Scientist: Which surface of the target does the binder cover?

Colleague: The N-terminal helix and C-terminal strands of a polymerase beta nucleotidyltransferase domain-containing protein from Ignavibacteria. No binder here has been made or tested; all structures and binding effects are predictions.

Scientist: The target sequence is: MKDERLNNIVKILIDKLHPKKLILFGSRGKEVASFNSDYDIAVDTNQISIREKRELKEKIDEIIGLHKFDLVFLKEVEKGFADLIQKTGKVIYER

The starting antibody Fv, numbered sequentially along each chain, is: VH: EVQLQQSGAELVKPGASVKLSCTSSGFDYDLFYMQWVKQRPEEGLEWIGRIFFYTGETKYDPKFQGKATITVDTSSNTAYLQLNSLTSEDTALYYCTRQEILETYTLDYWGQGTLVTVSA VL: DIQMTQSPASLSASVGETVTITCRASGNIGYRLSWFQQKQGKSPQLLVYSTDNLEDGVPSRFSGSGSGTQYSLKINSLQPEDFGTYYCQHNYGTPLTFGGGTKLEIK

Computed backbone of the complex, before any changes:
């Protein structure tokens, strides 16, 4: 696999969240450089606690080093944004 | 380079079960789906189901619920399709296929097919 | 579950002609449609994924298009090696159903 960090992140998300779906998304166009995340992933899963989110972020931080990671919980964001991600993003895992 | 090698042809009696294998070589990771596809003589392709190697999670077409069971042995990179309670309608060529979904470029791999003949 | 209706079921054409094969989904599949070619006695091979992306090594005379529930595969300037059976398949969720196939015969 070309991107070992992405593979490891996906495994962590599957193992910890048992999601229905994972979507890879990200900013398009070079004019929006302020959203310069290397990994933008949306997850369709049941809501987890703030403590669980913090623990998950810490585990992923061990993998990503200096890269940026953005995790979006589809059930927790504005419906318009969730709909946009689902319309335009690449589904990379689906239960 | 990924290659999918399927087990040999089977001649079986009605009511029996058969277990087909599909061995993958050339990959050393488990974030992929293995799928099984049925093709009866002179007919189209039917999707049977899939298994995600990392989790072992399976999904089936409802038409194959109870008929088919898909399993994996990750230590040998082998997926299995078990077909139960065989009838003449199960006489077909069975393919395994492995599709990558994490890459921009989709690589598509198919086994050579295993012929199952159900004959009294 | 989403069903795929593929047409025509068979098609005869001459070398050099342009043909179009269509697939209609019973529900919106969000561009998640692939096209496969199967030559007699061989395994299917992927031609097009995600509606209009050619698999590596596929000649540019093949092209896909469509949206929503209606999708097409176009083959420009048919060659002798293009005969065989073509299938569409969606992957918008399980089951990942195939169309019924189109047998392309070269005159």
């Amino acid at each position: 696999m070309k991107d070992e960090r992405l593979n490891n992140i996906v495994k962590i998300l599957i193992d910890k969240l048992h999601p229905k779906k994972l979507i890879l998304f990200g900013s398009r166009g070079k004019e929006v450089a302020s959203f310069n995340s290397d990994y933008d992933i949306a997850v369709d899963t049941n809501q987890i606690s703030i403590r669980e989110k913090r623990e998950l972020k810490e585990k992923i931080d061990e993998i990503i080093g200096l890269h940026k990671f953005d995790l979006v919980f589809l059930k927790e964001v504005e419906k318009g944004f969730a709909d946009l991600i689902q319309k335009t993003g690449k589904v990379i895992y689906e239960r | 380079e990924v290659q999918l090698q399927q087990s040999g042809a089977e001649l079986v009696k009605p009511g029996a079960s058969v277990k087909l294998s599909c061995t993958s070589s050339g990959f050393d990771y488990d974030l992929f789906y293995m799928q099984w596809v049925k093709q009866r003589p002179e007919e189209g392709l039917e999707w049977i189901g899939r298994i995600f190697f990392y989790t072992g999670e399976t999904k089936y077409d409802p038409k194959f619920q109870g008929k088919a069971t898909i399993t994996v042995d990750t230590s040998s990179n082998t997926a299995y399709l078990q077909l139960n309670s065989l009838t003449s309608e199960d006489t077909a060529l069975y393919y395994c296929t492995r599709q990558e979904i994490l890459e921009t470029y989709t690589l598509d791999y198919w086994g050579q097919g295993t012929l199952v003949t159900v004959s009294a | 579950d989403i069903q795929m209706t593929q047409s025509p079921a068979s098609l005869s054409a001459s070398v050099g002609e342009t043909v179009t094969i269509t697939c209609r989904a019973s529900g919106n599949i969000g561009y998640r449609l692939s096209w496969f070619q199967q030559k007699q006695g061989k395994s299917p091979q992927l031609l097009v994924y995600s509606t209009d992306n050619l698999e590596d090594g596929v000649p540019s005379r093949f092209s896909g298009s469509g949206s929503g529930t209606q999708y097409s595969l176009k083959i420009n300037s048919l060659q002798p090696e293009d005969f065989g059976t073509y299938y569409c398949q969606h992957n918008y969720g399980t089951p990942l159903t195939f169309g019924g196939g189109t047998k392309l015969e070269i005159k």

With that as the reference, should I expect heavy-chain R to K at position 50, plus light-chain R to A at position 32, to boost binding? R50 hydrogen-bonds to the target's E94 backbone; R32 rests against V91 and forms a salt bridge with E94.

Colleague: No, expect a steep decline. No reliable pose emerges, perhaps because both contacts with E94 are disturbed at once.

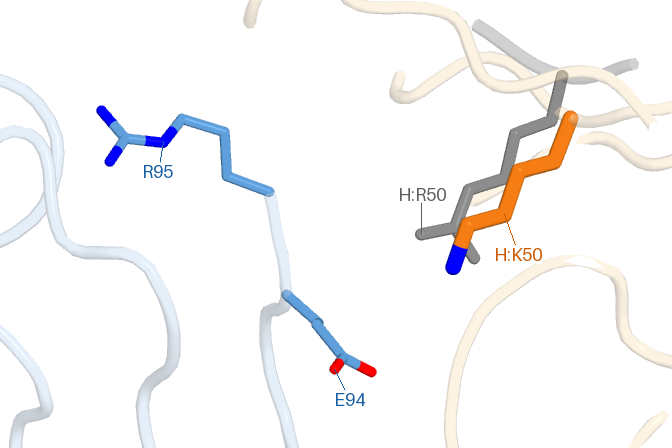
Heavy-chain R to K at position 50 near target E94 and R95, with old side chains gray, new ones orange and target residues blue throughout the close-ups. Only one of the repeated predictions is pictured each time, with dashes for its possible hydrogen bonds; some don't hold up in repeat predictions, and the text doesn't count them.

Scientist: What would you expect from heavy-chain F to L at position 52 and E to F at position 57? F52 lies against the target's I14 and Y93; E57 hydrogen-bonds to Y93 and pairs with R95.

Colleague: Probably much weaker binding, with no dependable pose. Leucine offers less surface and phenylalanine cannot pair with arginine, so either could be responsible.

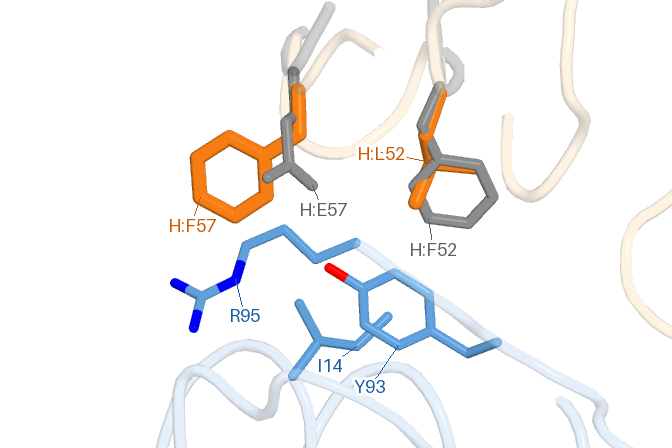
Heavy-chain F to L at position 52 and E to F at position 57, with target I14, Y93 and R95.

Scientist: Is binding preserved with heavy-chain Y to G at position 33 and E to P at position 103? Y33 hydrogen-bonds to the target's E94 backbone, and E103's backbone to K90.

Colleague: No, predicted binding falls sharply, and the placement is uncertain. Glycine removes a ring, while proline may distort the loop.

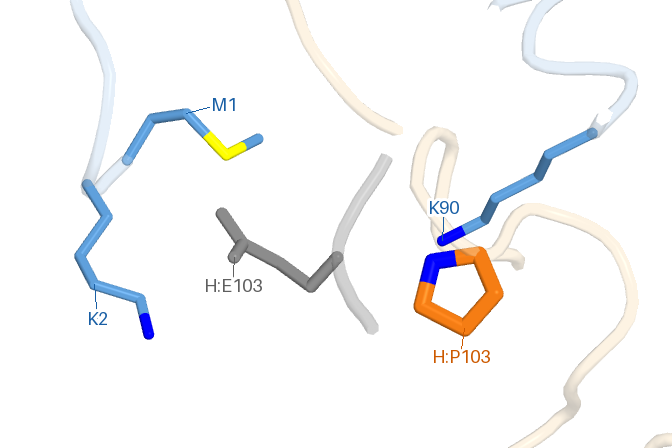
Heavy-chain E to P at position 103, overlaid on the earlier pose, with target M1, K2 and K90.

Scientist: Should I expect a boost from heavy-chain Y to S at position 29? The tyrosine leans on the target's M1.

Colleague: Yes, a boost is likely, and this becomes the reference. Serine only grazes K2 and N7, but heavy-chain D28 gains a backbone hydrogen bond and a salt bridge to K2. The smaller residue may let its neighbor approach.

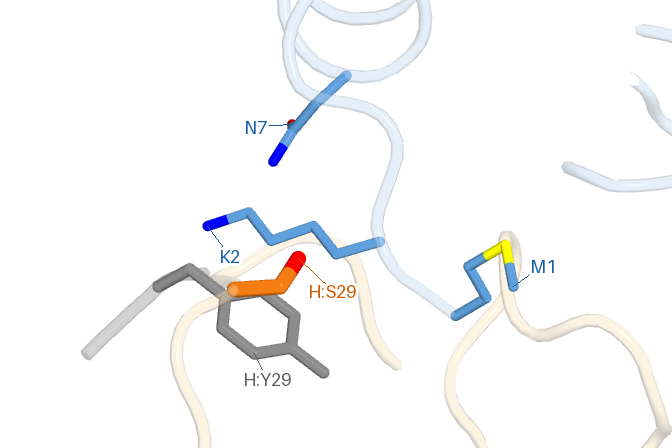
Heavy-chain Y to S at position 29, with target M1, K2 and N7.

Scientist: What would heavy-chain Y to N at position 105 and light-chain Y to S at position 31 do? Y105 brushes the target's E31; Y31 has no lasting contact.

Colleague: Probably strengthen binding, so both mutations join the reference. Neither new residue keeps a hold on the target, leaving the gain unexplained.

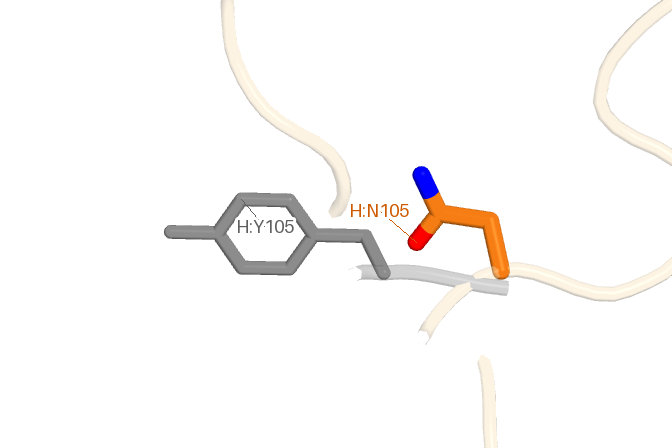
Heavy-chain Y to N at position 105, with the old binder overlaid on the new pose and no target residue close enough to draw.

Scientist: Does binding hold up with heavy-chain L to H at position 102? The leucine nestles among the target's L6, N7, V10 and I92.

Colleague: No, it's predicted to drop. Histidine hydrogen-bonds to N7 but loses that packing, apparently a poor trade on a mostly hydrophobic patch.

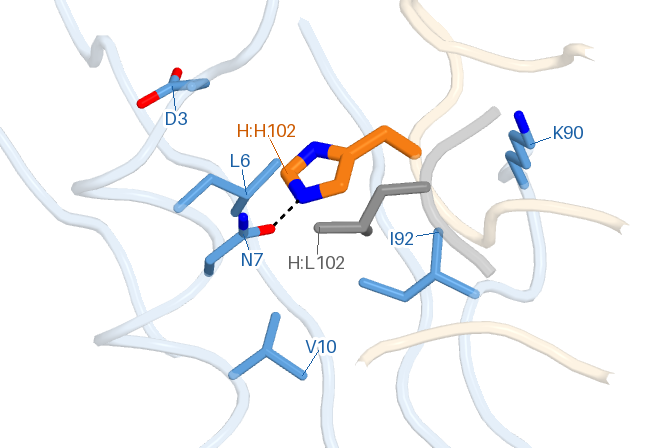
Heavy-chain L to H at position 102, with target L6, N7, V10 and I92 among the residues drawn.

Scientist: Should heavy-chain Y to W at position 33 boost binding? The tyrosine still hydrogen-bonds to the target's E94 backbone.

Colleague: No, expect essentially no change, and the reference keeps tyrosine. Tryptophan packs against Y93 instead, which may offset the lost bond.

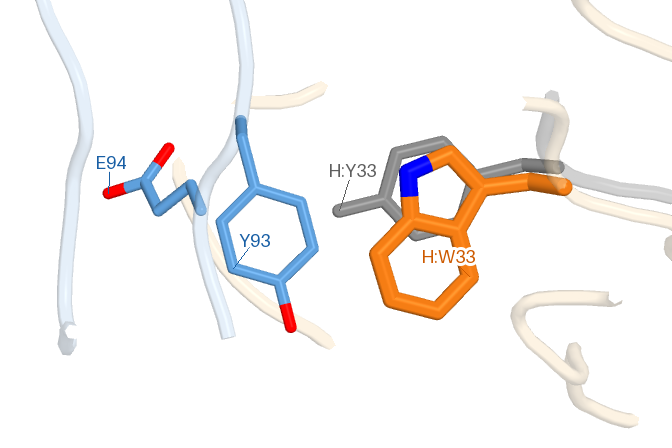
Heavy-chain Y to W at position 33, with target Y93 and E94.

Scientist: What would you expect from heavy-chain R to K at position 50 with K to E at position 59? R50 bonds to the target's E94 backbone, and K59 skims R95.

Colleague: Probably far weaker binding. K50 only skims E94, E59 just reaches E94 and R95, and heavy-chain E57 stops packing against R95. Lysine may lack arginine's reach and bonding geometry, though that mutation hasn't appeared alone.

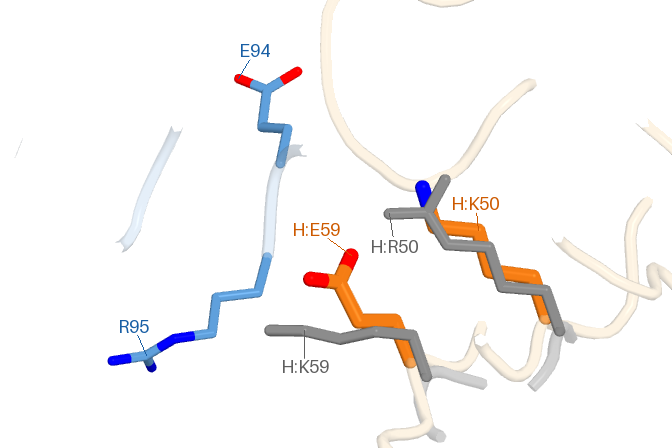
Heavy-chain R to K at position 50 and K to E at position 59, with target E94 and R95.

Scientist: Is binding preserved with heavy-chain S to Y at position 29 and light-chain R to Y at position 32? In the reference, S29 sits against the target's K2, and R32 pairs with E94.

Colleague: No, the prediction is a large reduction. Y29 grazes N7 and Y32 grazes G89 and V91, while heavy-chain E103 picks up M1. Reversing a favorable mutation and losing a salt bridge could both contribute.

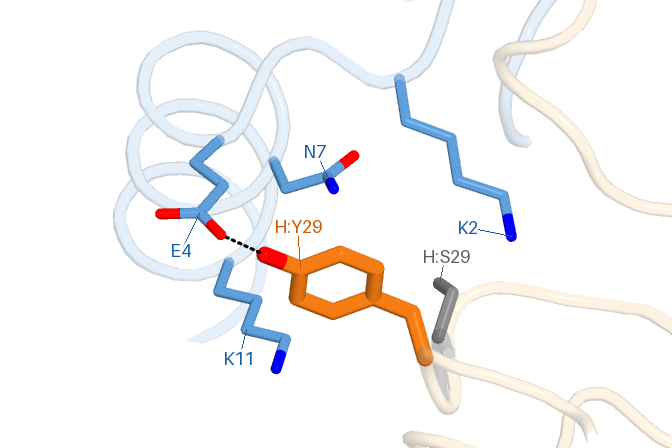
Heavy-chain S to Y at position 29, with target K2, E4, N7 and K11.

Scientist: Should I expect a boost from heavy-chain D to Q at position 30 and I to F at position 101? D30 forms a salt bridge with the target's K11; I101 contacts I92.

Colleague: No, expect a decline. Neutral glutamine lets go of K11. F101 still meets I92, but heavy-chain L102 loses L6 and N7, possibly displaced by the ring.

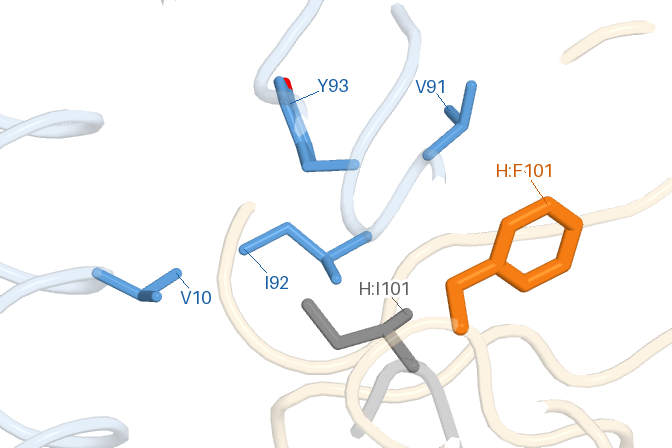
Heavy-chain I to F at position 101, with target V10, V91, I92 and Y93.

Scientist: What would heavy-chain E to W at position 100 and I to Q at position 101 do? E100 pairs with the target's K2, and I101 rests on I92.

Colleague: Probably weaken binding. W100 settles against K90 and V91, Q101 scarcely reaches I92 and Y93, and light-chain R32 ends up near the similarly charged K21. The new packing seemingly cannot replace the salt bridge and hydrophobic contact.

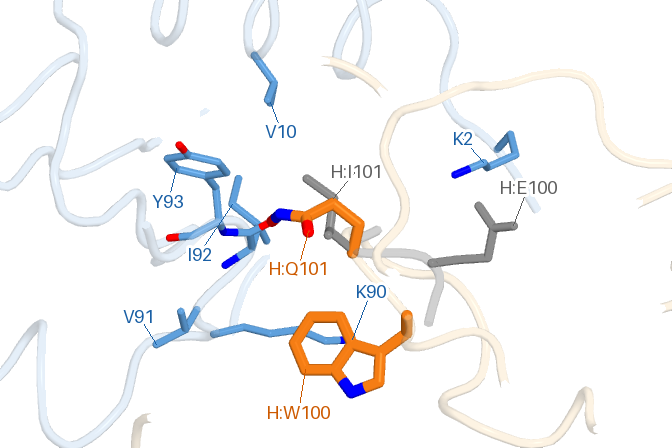
Heavy-chain E to W at position 100 and I to Q at position 101, with target residues including K2, K90, V91, I92 and Y93.

Scientist: Is binding preserved with heavy-chain Y to H at position 54 and E to W at position 103? Y54 covers the target's K11, I14 and D15, hydrogen-bonding to D15. E103 pairs with K2 and bonds through its backbone to K90.

Colleague: No, expect a severe loss, with no trustworthy pose. The shorter ring or the missing charge could be responsible.

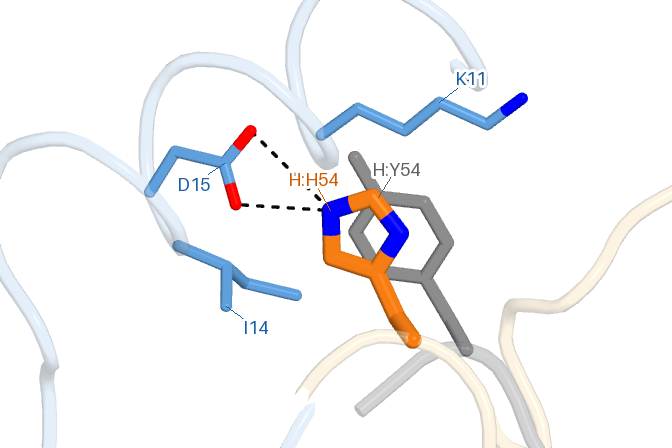
Heavy-chain Y to H at position 54, with target K11, I14 and D15.

Scientist: Should heavy-chain Y to F at position 54 alone boost binding, given those same tyrosine contacts?

Colleague: No, a decline is likely. Phenylalanine keeps the packing but cannot hydrogen-bond to the target's D15, suggesting the hydroxyl matters. Light-chain R32 also loses its salt bridge to E94.

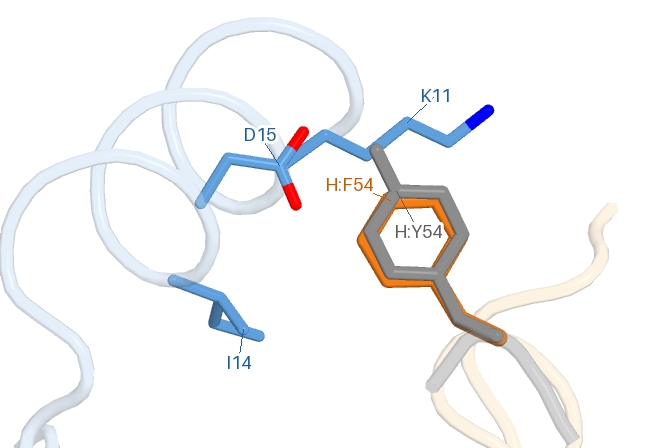
Heavy-chain Y to F at position 54, with target K11, I14 and D15.

Scientist: What would you expect from heavy-chain Y to I at position 33 and light-chain R to S at position 32? Both old residues engage the target's E94.

Colleague: Probably much weaker binding. Neither replacement holds the target, perhaps because both are too short. Elsewhere, heavy-chain F52 swaps I14 for E94, T55 meets Y93, and D28 packs against K2.

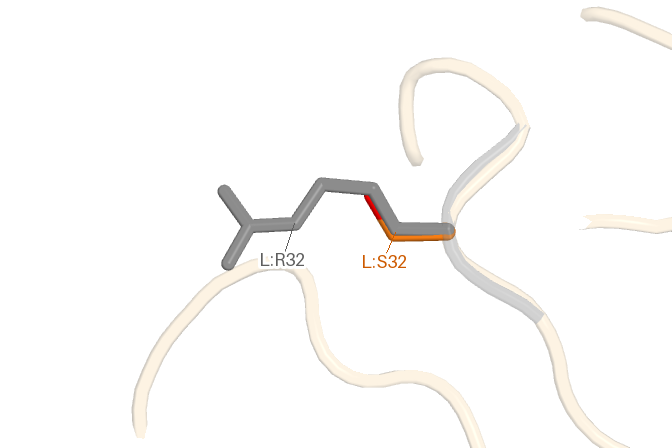
Light-chain R to S at position 32, with the old binder overlaid on the new pose and no target residue close enough to draw.

Scientist: Is binding preserved with heavy-chain G to K at position 56 and light-chain G to N at position 30? Neither glycine has a persistent target contact.

Colleague: Preserved and improved, according to the prediction, so both enter the reference. K56 stays clear of the target and N30 merely brushes Q86 and K87, too little to explain the gain.

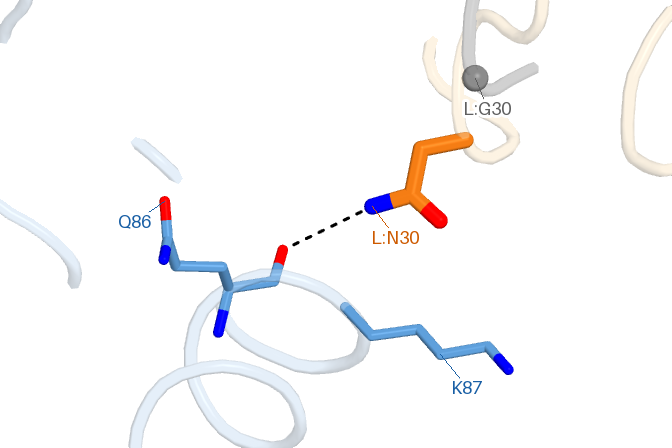
Light-chain G to N at position 30, with target Q86 and K87.

Scientist: Which design is best overall?

Colleague: That one, carrying heavy-chain S29, K56 and N105 and light-chain N30 and S31. It is predicted to bind far better than the start, with moderate confidence in its interface. Its sequence is: VH: EVQLQQSGAELVKPGASVKLSCTSSGFDSDLFYMQWVKQRPEEGLEWIGRIFFYTKETKYDPKFQGKATITVDTSSNTAYLQLNSLTSEDTALYYCTRQEILETNTLDYWGQGTLVTVSA VL: DIQMTQSPASLSASVGETVTITCRASGNINSRLSWFQQKQGKSPQLLVYSTDNLEDGVPSRFSGSGSGTQYSLKINSLQPEDFGTYYCQHNYGTPLTFGGGTKLEIK

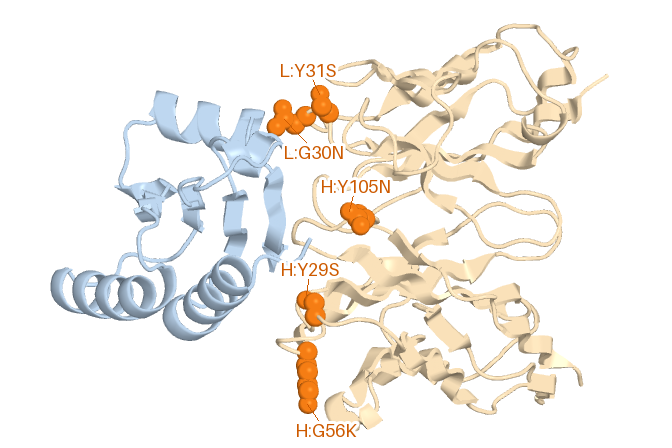
The final complex, with the target pale blue, the binder pale orange and side chains that differ from the start as orange spheres.

Scientist: So what does this target want?

Colleague: On the heavy chain, the predictions favor hydrophobic L31, F52, I101 and L102 over the patch around the target's V10, I14, I92 and Y93. Position 54 prefers tyrosine, whose hydroxyl reaches D15, and position 33 accepts tyrosine or tryptophan. Small serine suits position 29, alongside D28's backbone bond to K2.

Around that core, they favor keeping heavy-chain D30 opposite K11, R50 at E94's backbone, E57 beside Y93 and R95, and E100 and E103. The same goes for light-chain R32, which finally bonds to G89's backbone rather than pairing with E94. These charged residues change only in paired mutations, so their individual importance is uncertain.

The predictions argue against histidine at heavy-chain position 102, removing Y54's hydroxyl, or stripping away several contacts with E94 together. The gains all come from positions with little hold on the target.